The target is a carrier domain-containing protein from Ancylobacter.

Target sequence: MLPTHTAVTEWMLQYIASTLELDRSAVALDARFDSYGLDSLEVAVMVGLLEDEFSLEMMEEEKQAVPSIEGIVVALVNGGKVQEG

Starting antibody Fv, numbered sequentially along each chain: VH: DVQLQESGPSLVKPSQTLSLTCSVTGDSFIYVRRSWIRKFPGNRLEYMGYVSYGEPPLYNPSLKSRISITRDTSKNQYYLDLNSVTTEDTATYYCANMRRGYWGQGTLVTVSA VL: DIVLTQSPATLSVTPGNSVSLSCRASQSVSLFLHWYQQKSHESPRLLIKYAEIRESGIPSRFRGRGRGTRFRLSINSVETEDFGMYFCQQSLEDIRTFGGGTKLEIK

Co-folded model of the target and the binder:
């Protein structure tokens, strides 16, 4: 069964907020990861953990999506790995 | 330059409340989690908890209902209250931003009759 | 709670020699393991984040390795300024925990 859009979004929100020691409200879904302080290694670690958490494999095209929570989730929906809505 | 500075009494009697202030300069972002950590004699570190702006604070279960961490965003300060202290609460207390590794200089609080 | 066990408790070394410090977690913390140095009367100083990434300004003689439950901090050619306490810390859980520390002292 595919994970939901909401579950993946919430997981990434919680992960980023904990990692940056921020209130979750400070993490905008459409903001670029680097705009609130995630570097490229931190993003790569998060993506690997996301794949493990939801038993999915991101293709290179999906990894090149807009580097934001929304960008990744939309790419996974378009790739048929995450349910819409 | 982000700086954190602890202030408060250096001596507290058993059964009283230990109250400390952390003053932050160089960072006024209200959504940053604000943490307290203490270091016991013998070099054991304990994460005490944090306060947030729009989320409930989170406390180490070892401190249960004895701990309260609060903030005043207008003063860019946050506070530690630890109730019913004993001599085992003698420690150096730090305020910190754990993600960035910014720690205050620490303040030694001795609990003694 | 995730328990971090550091060994050895004390490590005596002659400057110029190399050392390795160990940190073991009671359950996997993935890469969420960080290393701090604390000298007498100073605040902890972040050395290594996410197991292997040196913090800005940290000399290259400090190197972290590890993943999951086993982590090491290596110091090549120890300098006199390196003596002090070293702590590992996990950030997998919001309630962070620290290891008991390794004291690095002059032999």
């Amino acid at each position: 069964m595919l994970p939901t859009h909401t579950a993946v979004t919430e997981w990434m929100l919680q992960y980023i907020a904990s990692t940056l020691e921020l209130d979750r409200s400070a993490v905008a879904l459409d903001a670029r990861f680097d705009s609130y302080g995630l570097d490229s290694l931190e993003v790569a670690v998060m993506v690997g953990l996301l794949e493990d958490e939801f038993s999915l494999e991101m293709m290179e095209e999906e990894k090149q999506a807009v580097p934001s929570i929304e960008g990744i989730v939309v790419a996974l929906v378009n790739g048929g790995k995450v349910q819409e809505g | 330059d982000v700086q954190l500075q602890e202030s408060g009494p250096s001596l507290v009697k058993p059964s009283q409340t230990l109250s400390l202030t952390c003053s932050v300069t160089g960072d006024s972002f209200i959504y940053v989690r604000r943490s307290w950590i203490r270091k016991f004699p013998g070099n054991r570190l304990e994460y005490m908890g944090y306060v947030s702006y729009g989320e409930p604070p989170l406390y180490n279960p070892s401190l249960k209902s004895r701990i309260s961490i609060t903030r005043d965003t207008s003063k860019n300060q946050y506070y530690l209250d630890l109730n019913s202290v004993t001599t085992e609460d003698t420690a150096t207390y730090y305020c910190a931003n754990m993600r960035r590794g910014y720690w205050g200089q620490g303040t030694l609080v001795t609990v003694s009759a | 709670d995730i328990v971090l066990t550091q060994s050895p408790a004390t490590l005596s070394v002659t400057p110029g020699n190399s050392v390795s410090l160990s940190c073991r977690a009671s359950q996997s913390v993935s890469l969420f393991l960080h290393w701090y140095q604390q000298k007498s009367h100073e605040s902890p100083r972040l050395l290594i984040k996410y197991a292997e990434i040196r913090e800005s300004g940290i000399p290259s003689r400090f190197r972290g390795r590890g993943r999951g439950t086993r982590f090491r901090l290596s110091i090549n050619s120890v300098e006199t300024e390196d003596f002090g306490m070293y702590f590992c810390q996990q950030s997998l859980e919001d309630i962070r925990t620290f290891g008991g520390g390794t004291k690095l002292e002059i032999k």

All structures and outcomes here are computed predictions, and binding has not been measured.

## Trial 1

What happens when heavy-chain Phe29, in CDR-H1, changes to Tyr?

The variant scores far above the starting design and becomes the reference. The ring still rests on target Leu22 but leaves Ala26. Elsewhere, heavy-chain Tyr53 gains packing against target Asp23, and the heavy-chain Met98 backbone hydrogen-bonds to target Glu21. The added hydroxyl has no evident target partner, so the benefit may be indirect.

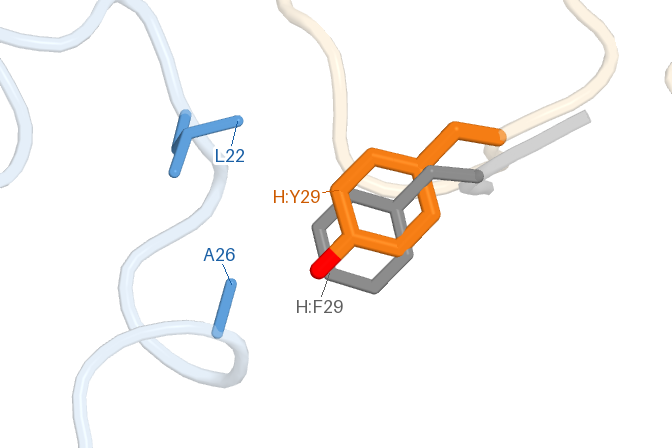
Heavy-chain Phe29 (gray) to Tyr (orange), with target Leu22 and Ala26 in blue. Throughout, dashed lines are the polar contacts of just the one model drawn; the text goes by what most predictions agree on, which may be fewer bonds.

## Trial 2

How does heavy-chain Arg99 to Phe, in CDR-H3, fare?

It is predicted to be deleterious, so Arg stays. Arginine forms a salt bridge with target Glu42, hydrogen-bonds to the Gly37 backbone and lies against Leu20 and Glu21. Phenylalanine instead touches target Thr19 and bonds to Glu21 through its backbone. An uncharged ring probably cannot replace a cation in this acidic region.

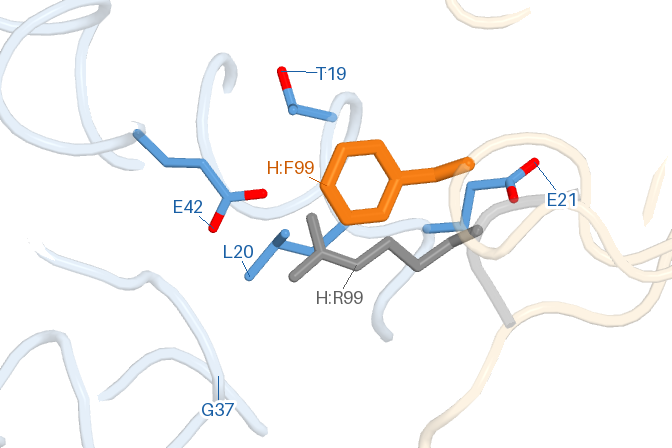
Heavy-chain Arg99 to Phe, with target Thr19, Leu20, Glu21, Gly37 and Glu42.

## Trial 3

What follows from combining heavy-chain Gly54 to His and Glu55 to Asp, in CDR-H2, with light-chain Ile95 to Leu, in CDR-L3?

This design scores above the reference, and all three changes carry forward. Heavy-chain His54 keeps the backbone hydrogen bond to target Asp23 and adds a side-chain bond to Ser25. Heavy-chain Asp55 preserves the contacts with target Asp23 and Arg24 and adds packing on Asp23. Light-chain position 95 makes no lasting contact either way. No single change can be credited.

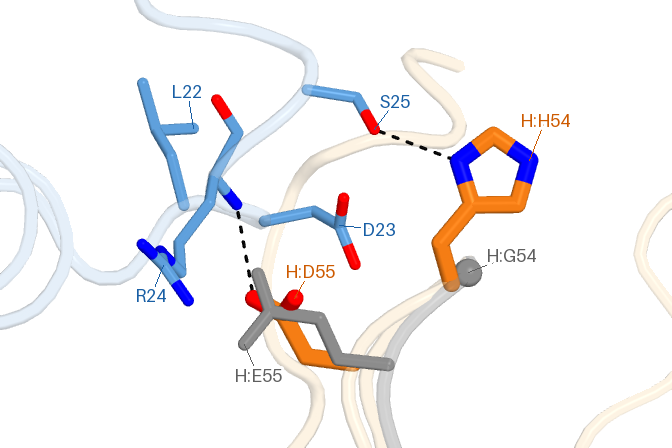
Heavy-chain Gly54 to His and Glu55 to Asp, with target Leu22 through Ser25.

## Trial 4

What does heavy-chain Ser52 to His do in CDR-H2?

It scores far below the reference and is dropped. Serine hydrogen-bonds to target Asp23, whereas the histidine variant cannot be placed reliably on the target. A bulky ring may crowd the loop around that aspartate, though there are no dependable contacts to confirm it.

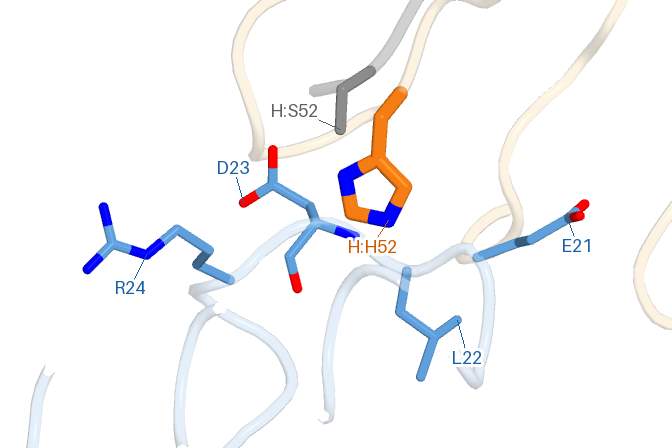
Heavy-chain Ser52 to His, overlaid on the reference pose, with target Glu21 through Arg24.

## Trial 5

How do heavy-chain Tyr29 to Ile, Asp55 to Glu and Met98 to Tyr, one in each heavy-chain CDR, perform together?

They are predicted to be strongly deleterious, and none is kept. The pose moves. In the heavy chain, Ile29 loses target Leu22, while Glu55 trades its bonds to target Asp23 and Arg24 for bonds to Ser25. Heavy-chain Tyr98 retains the backbone bond to target Glu21 and adds packing, but heavy-chain Tyr31 and Tyr53 stop packing against target Asp23. A disturbed fit around that aspartate is plausible, but the responsible change is not isolated.

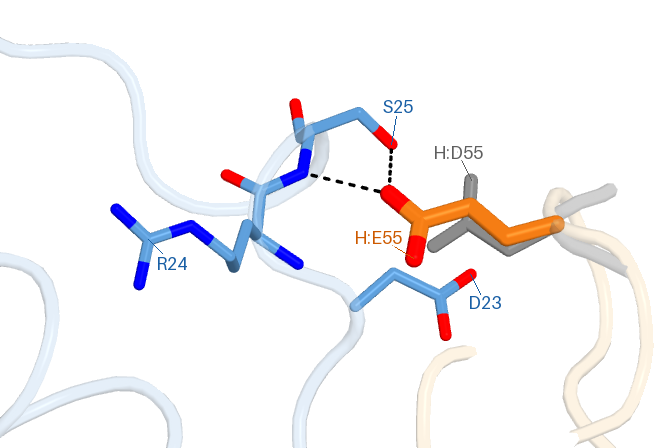
Heavy-chain Asp55 to Glu, with the reference overlaid on the new pose, beside target Asp23, Arg24 and Ser25.

## Trial 6

What if heavy-chain Tyr53, in CDR-H2, changes to Leu?

The change is predicted to be neutral, and the reference stands. Both residues pack against target Asp23 and bond to it through the backbone, suggesting that the aromatic ring is dispensable. Nearby, heavy-chain His54 exchanges its bond to target Ser25 for packing on Asp23.

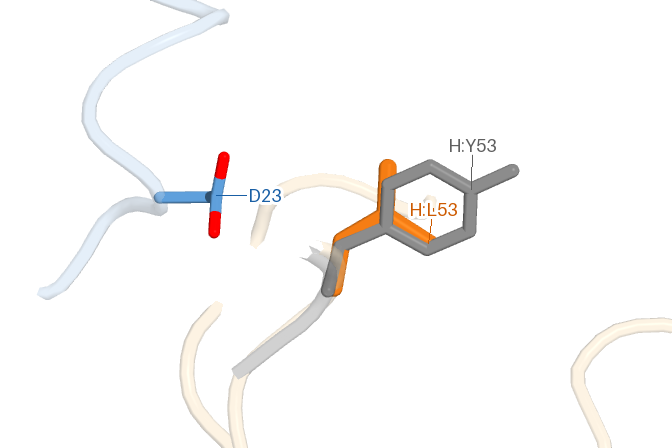
Heavy-chain Tyr53 to Leu, with target Asp23.

## Trial 7

Where does heavy-chain Ser52 to Gly leave the design?

It scores about level with the reference, which keeps Ser. Glycine loses the hydrogen bond to target Asp23 and only grazes it. Taken with the histidine result, this suggests that small size matters more here than the hydroxyl.

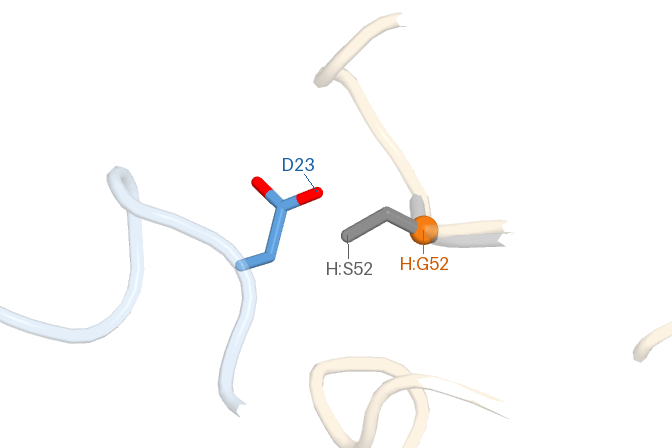
Heavy-chain Ser52 to Gly, with target Asp23.

## Trial 8

What is the effect of heavy-chain Tyr31 to Leu, in CDR-H1?

It is predicted to be neutral and is not adopted. Leucine keeps the backbone-to-backbone bond with target Asp23 and the packing on Asp23 and Ala26, but not Ser25. Heavy-chain His54 also loses its bond to that serine. The main-chain pairing, which either residue supplies, probably matters more.

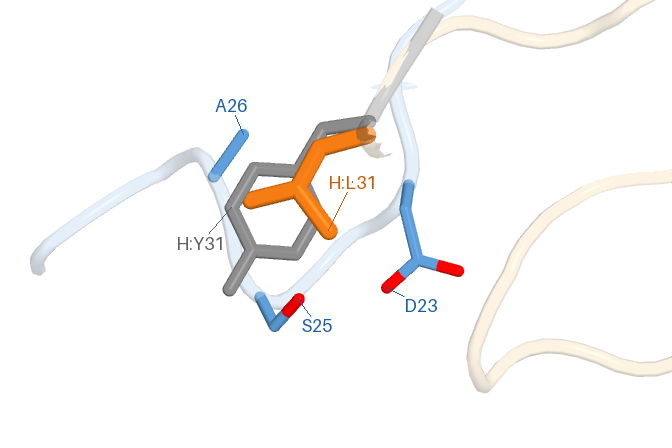
Heavy-chain Tyr31 to Leu, with target Asp23, Ser25 and Ala26.

## Trial 9

How does the design respond to heavy-chain His54 to Glu, Asp55 to Glu and Met98 to Leu?

It scores on a par with the reference, which is retained. Backbone bonds from all three positions survive. Heavy-chain Glu54 loses target Ser25 and puts negative charge near Asp23, while heavy-chain Glu55 gains a salt bridge with target Arg24. These effects may offset each other, or each may be small.

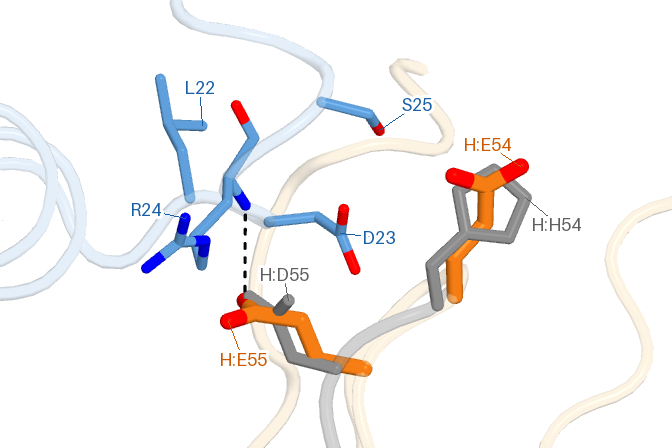
Heavy-chain His54 to Glu and Asp55 to Glu, with target Leu22 through Ser25.

## Trial 10

What comes of heavy-chain Val32 to Phe, in CDR-H1, alongside heavy-chain His54 to Tyr and Asp55 to Glu?

The set scores far below the reference and is discarded. No trustworthy pose emerges, so the fate of the CDR-H2 bonds to target Asp23, Arg24 and Ser25 is unknown. Heavy-chain Val32 only brushes target Glu21 and Leu22, but its neighbors pair with the target backbone. Since Glu55 is tolerated in other heavy-chain variants, the new rings are the likelier cause, though neither is tested alone.

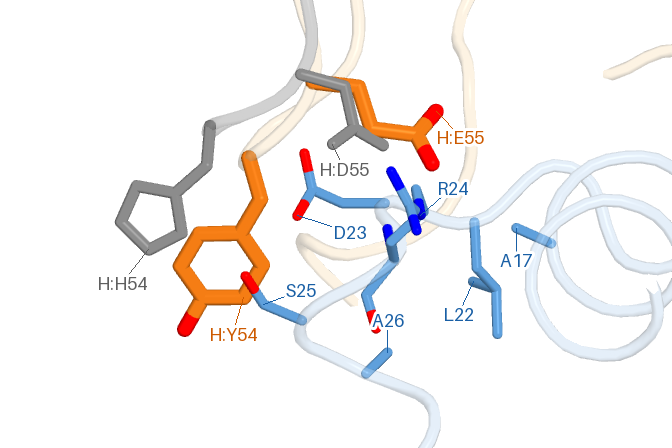
Heavy-chain His54 to Tyr and Asp55 to Glu, overlaid on the reference pose, with target Ala17 and Leu22 through Ala26.

## Trial 11

What happens when heavy-chain Tyr53 to Leu joins light-chain Tyr50 to Asn, in CDR-L2, and Arg96 to Leu, in CDR-L3?

The combination is predicted to be strongly deleterious, leaving the reference unchanged. Light-chain Asn50 loses tyrosine's packing on target Leu41 and Glu42 and its bond to Glu42. Light-chain Leu96 loses arginine's salt bridge to target Glu21 and bonds to Ser18. Heavy-chain Leu53 keeps its backbone bond to target Asp23 and is neutral alone, so the light-chain losses probably explain the drop.

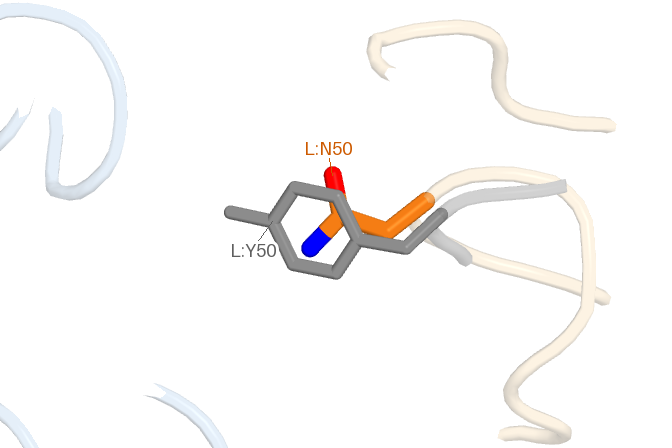
Light-chain Tyr50 to Asn, with the reference overlaid on the new pose and no target residue near enough to draw.

## Trial 12

How does heavy-chain Arg99 to Ile fare with light-chain Leu31 to Phe, in CDR-L1, and Glu93 to Met, in CDR-L3?

The variant scores below the reference and is set aside. Heavy-chain Ile99 still contacts target Glu21 but gives up the Glu42 salt bridge and the bonds to the Thr19 and Gly37 backbones. Light-chain position 31 moves from skimming target Leu41 and Val45 to packing on Leu49, and light-chain position 93 loses a faint contact with target Ser18. As in trial 2, losing arginine is a likely cause, although here it is not isolated.

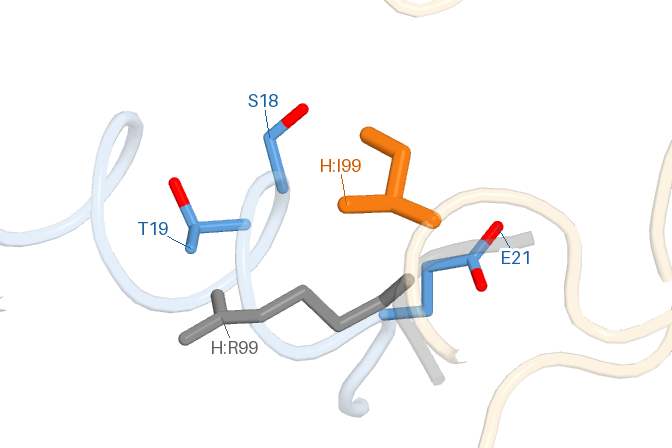
Heavy-chain Arg99 to Ile, with the reference overlaid on the new pose, beside target Ser18, Thr19 and Glu21.

## Trial 13

What results from heavy-chain Asp55 to Thr?

The design scores far below the reference, so Asp remains. Threonine removes a negative charge near target Asp23 and hydrogen-bonds to it, but loses the backbone bond to Asp23 and the contacts with Arg24. The binder repositions: heavy-chain Arg33 gains a salt bridge to target Asp23, while heavy-chain Tyr31 loses its backbone pairing with it. The loop may need an acidic residue near target Arg24, or may accommodate a β-branched one poorly.

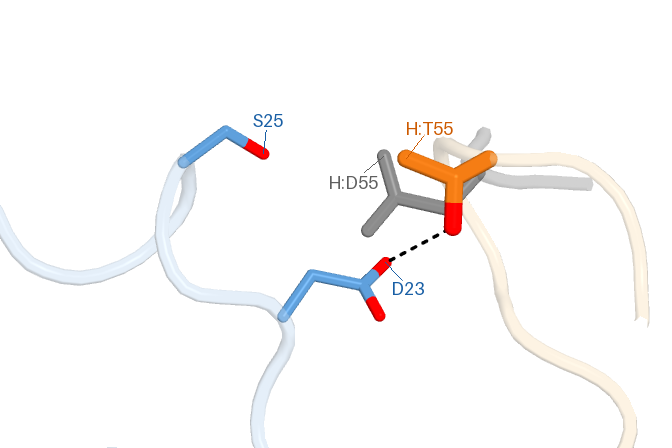
Heavy-chain Asp55 to Thr, with the reference overlaid on the new pose, beside target Asp23 and Ser25.

## Trial 14

What does light-chain Arg96 to Asn do on its own?

It is predicted to be deleterious and is not kept. The salt bridge to target Glu21 and the bonds to Ser18 disappear, leaving only a glancing contact with Glu21. Asparagine is polar, but apparently lacks the reach and charge this site favors.

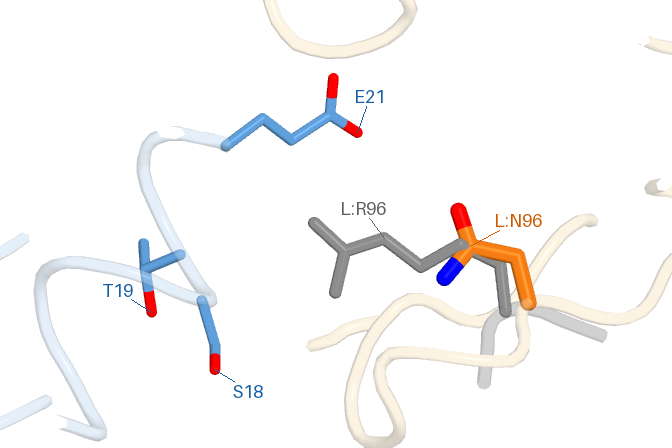
Light-chain Arg96 to Asn, with target Ser18, Thr19 and Glu21.

## Trial 15

How does light-chain Phe32 to Thr, in CDR-L1, affect the design?

The change is predicted to be beneficial and enters the reference. Phenylalanine packs against target Tyr15, Thr19 and Val45, whereas threonine only skims this helical surface. However, light-chain Ser30 and Leu92 now pack on target Leu49, and light-chain Leu31 on target Val45. The smaller side chain may let its neighbors settle onto the hydrophobic patch.

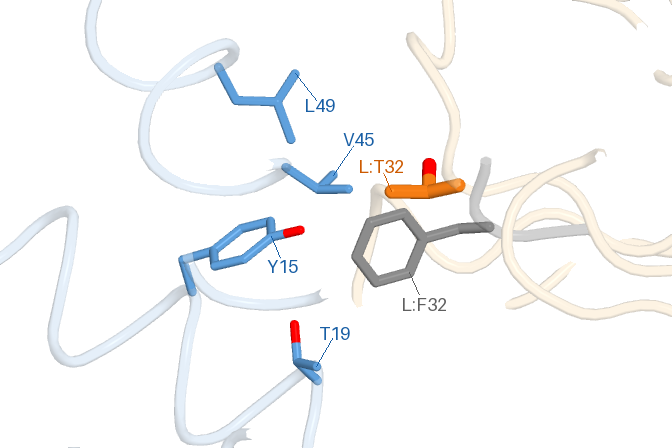
Light-chain Phe32 to Thr, with target Tyr15, Thr19, Val45 and Leu49.

## What the predictions favor

The best design comes from trial 15 and scores far above the start, with a confidently predicted interface. It carries heavy-chain Phe29 to Tyr, Gly54 to His and Glu55 to Asp, plus light-chain Phe32 to Thr and Ile95 to Leu.

Final sequence: VH: DVQLQESGPSLVKPSQTLSLTCSVTGDSYIYVRRSWIRKFPGNRLEYMGYVSYHDPPLYNPSLKSRISITRDTSKNQYYLDLNSVTTEDTATYYCANMRRGYWGQGTLVTVSA VL: DIVLTQSPATLSVTPGNSVSLSCRASQSVSLTLHWYQQKSHESPRLLIKYAEIRESGIPSRFRGRGRGTRFRLSINSVETEDFGMYFCQQSLEDLRTFGGGTKLEIK

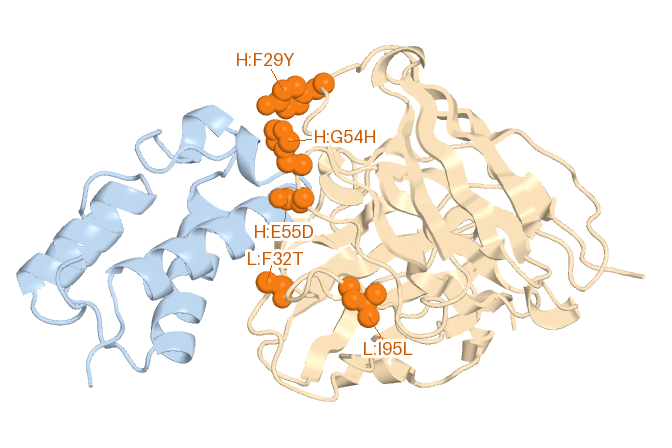
The final complex, with the target pale blue, the binder pale orange and the changed side chains as orange spheres.

The predictions favor a heavy chain that holds the target's Glu21 to Asp23 loop through backbone hydrogen bonds from positions 31, 33, 53 to 55, 98 and 99. On that chain, they prefer Tyr over Phe at 29, a small residue at 52 and an acidic one at 55, while Leu can replace Tyr at 31 or 53.

Long, positive side chains suit the target's glutamates: heavy-chain Arg99 for target Glu42, and light-chain Arg96 for target Glu21. Light-chain Tyr50 also engages target Glu42 and appears worth keeping, though it is never changed alone. Near target Val45 and Leu49, Thr is favored over Phe at light-chain 32.

The predictions argue against replacing either of those arginines with an uncharged residue, adding bulk at heavy-chain 52 or placing Thr at heavy-chain 55.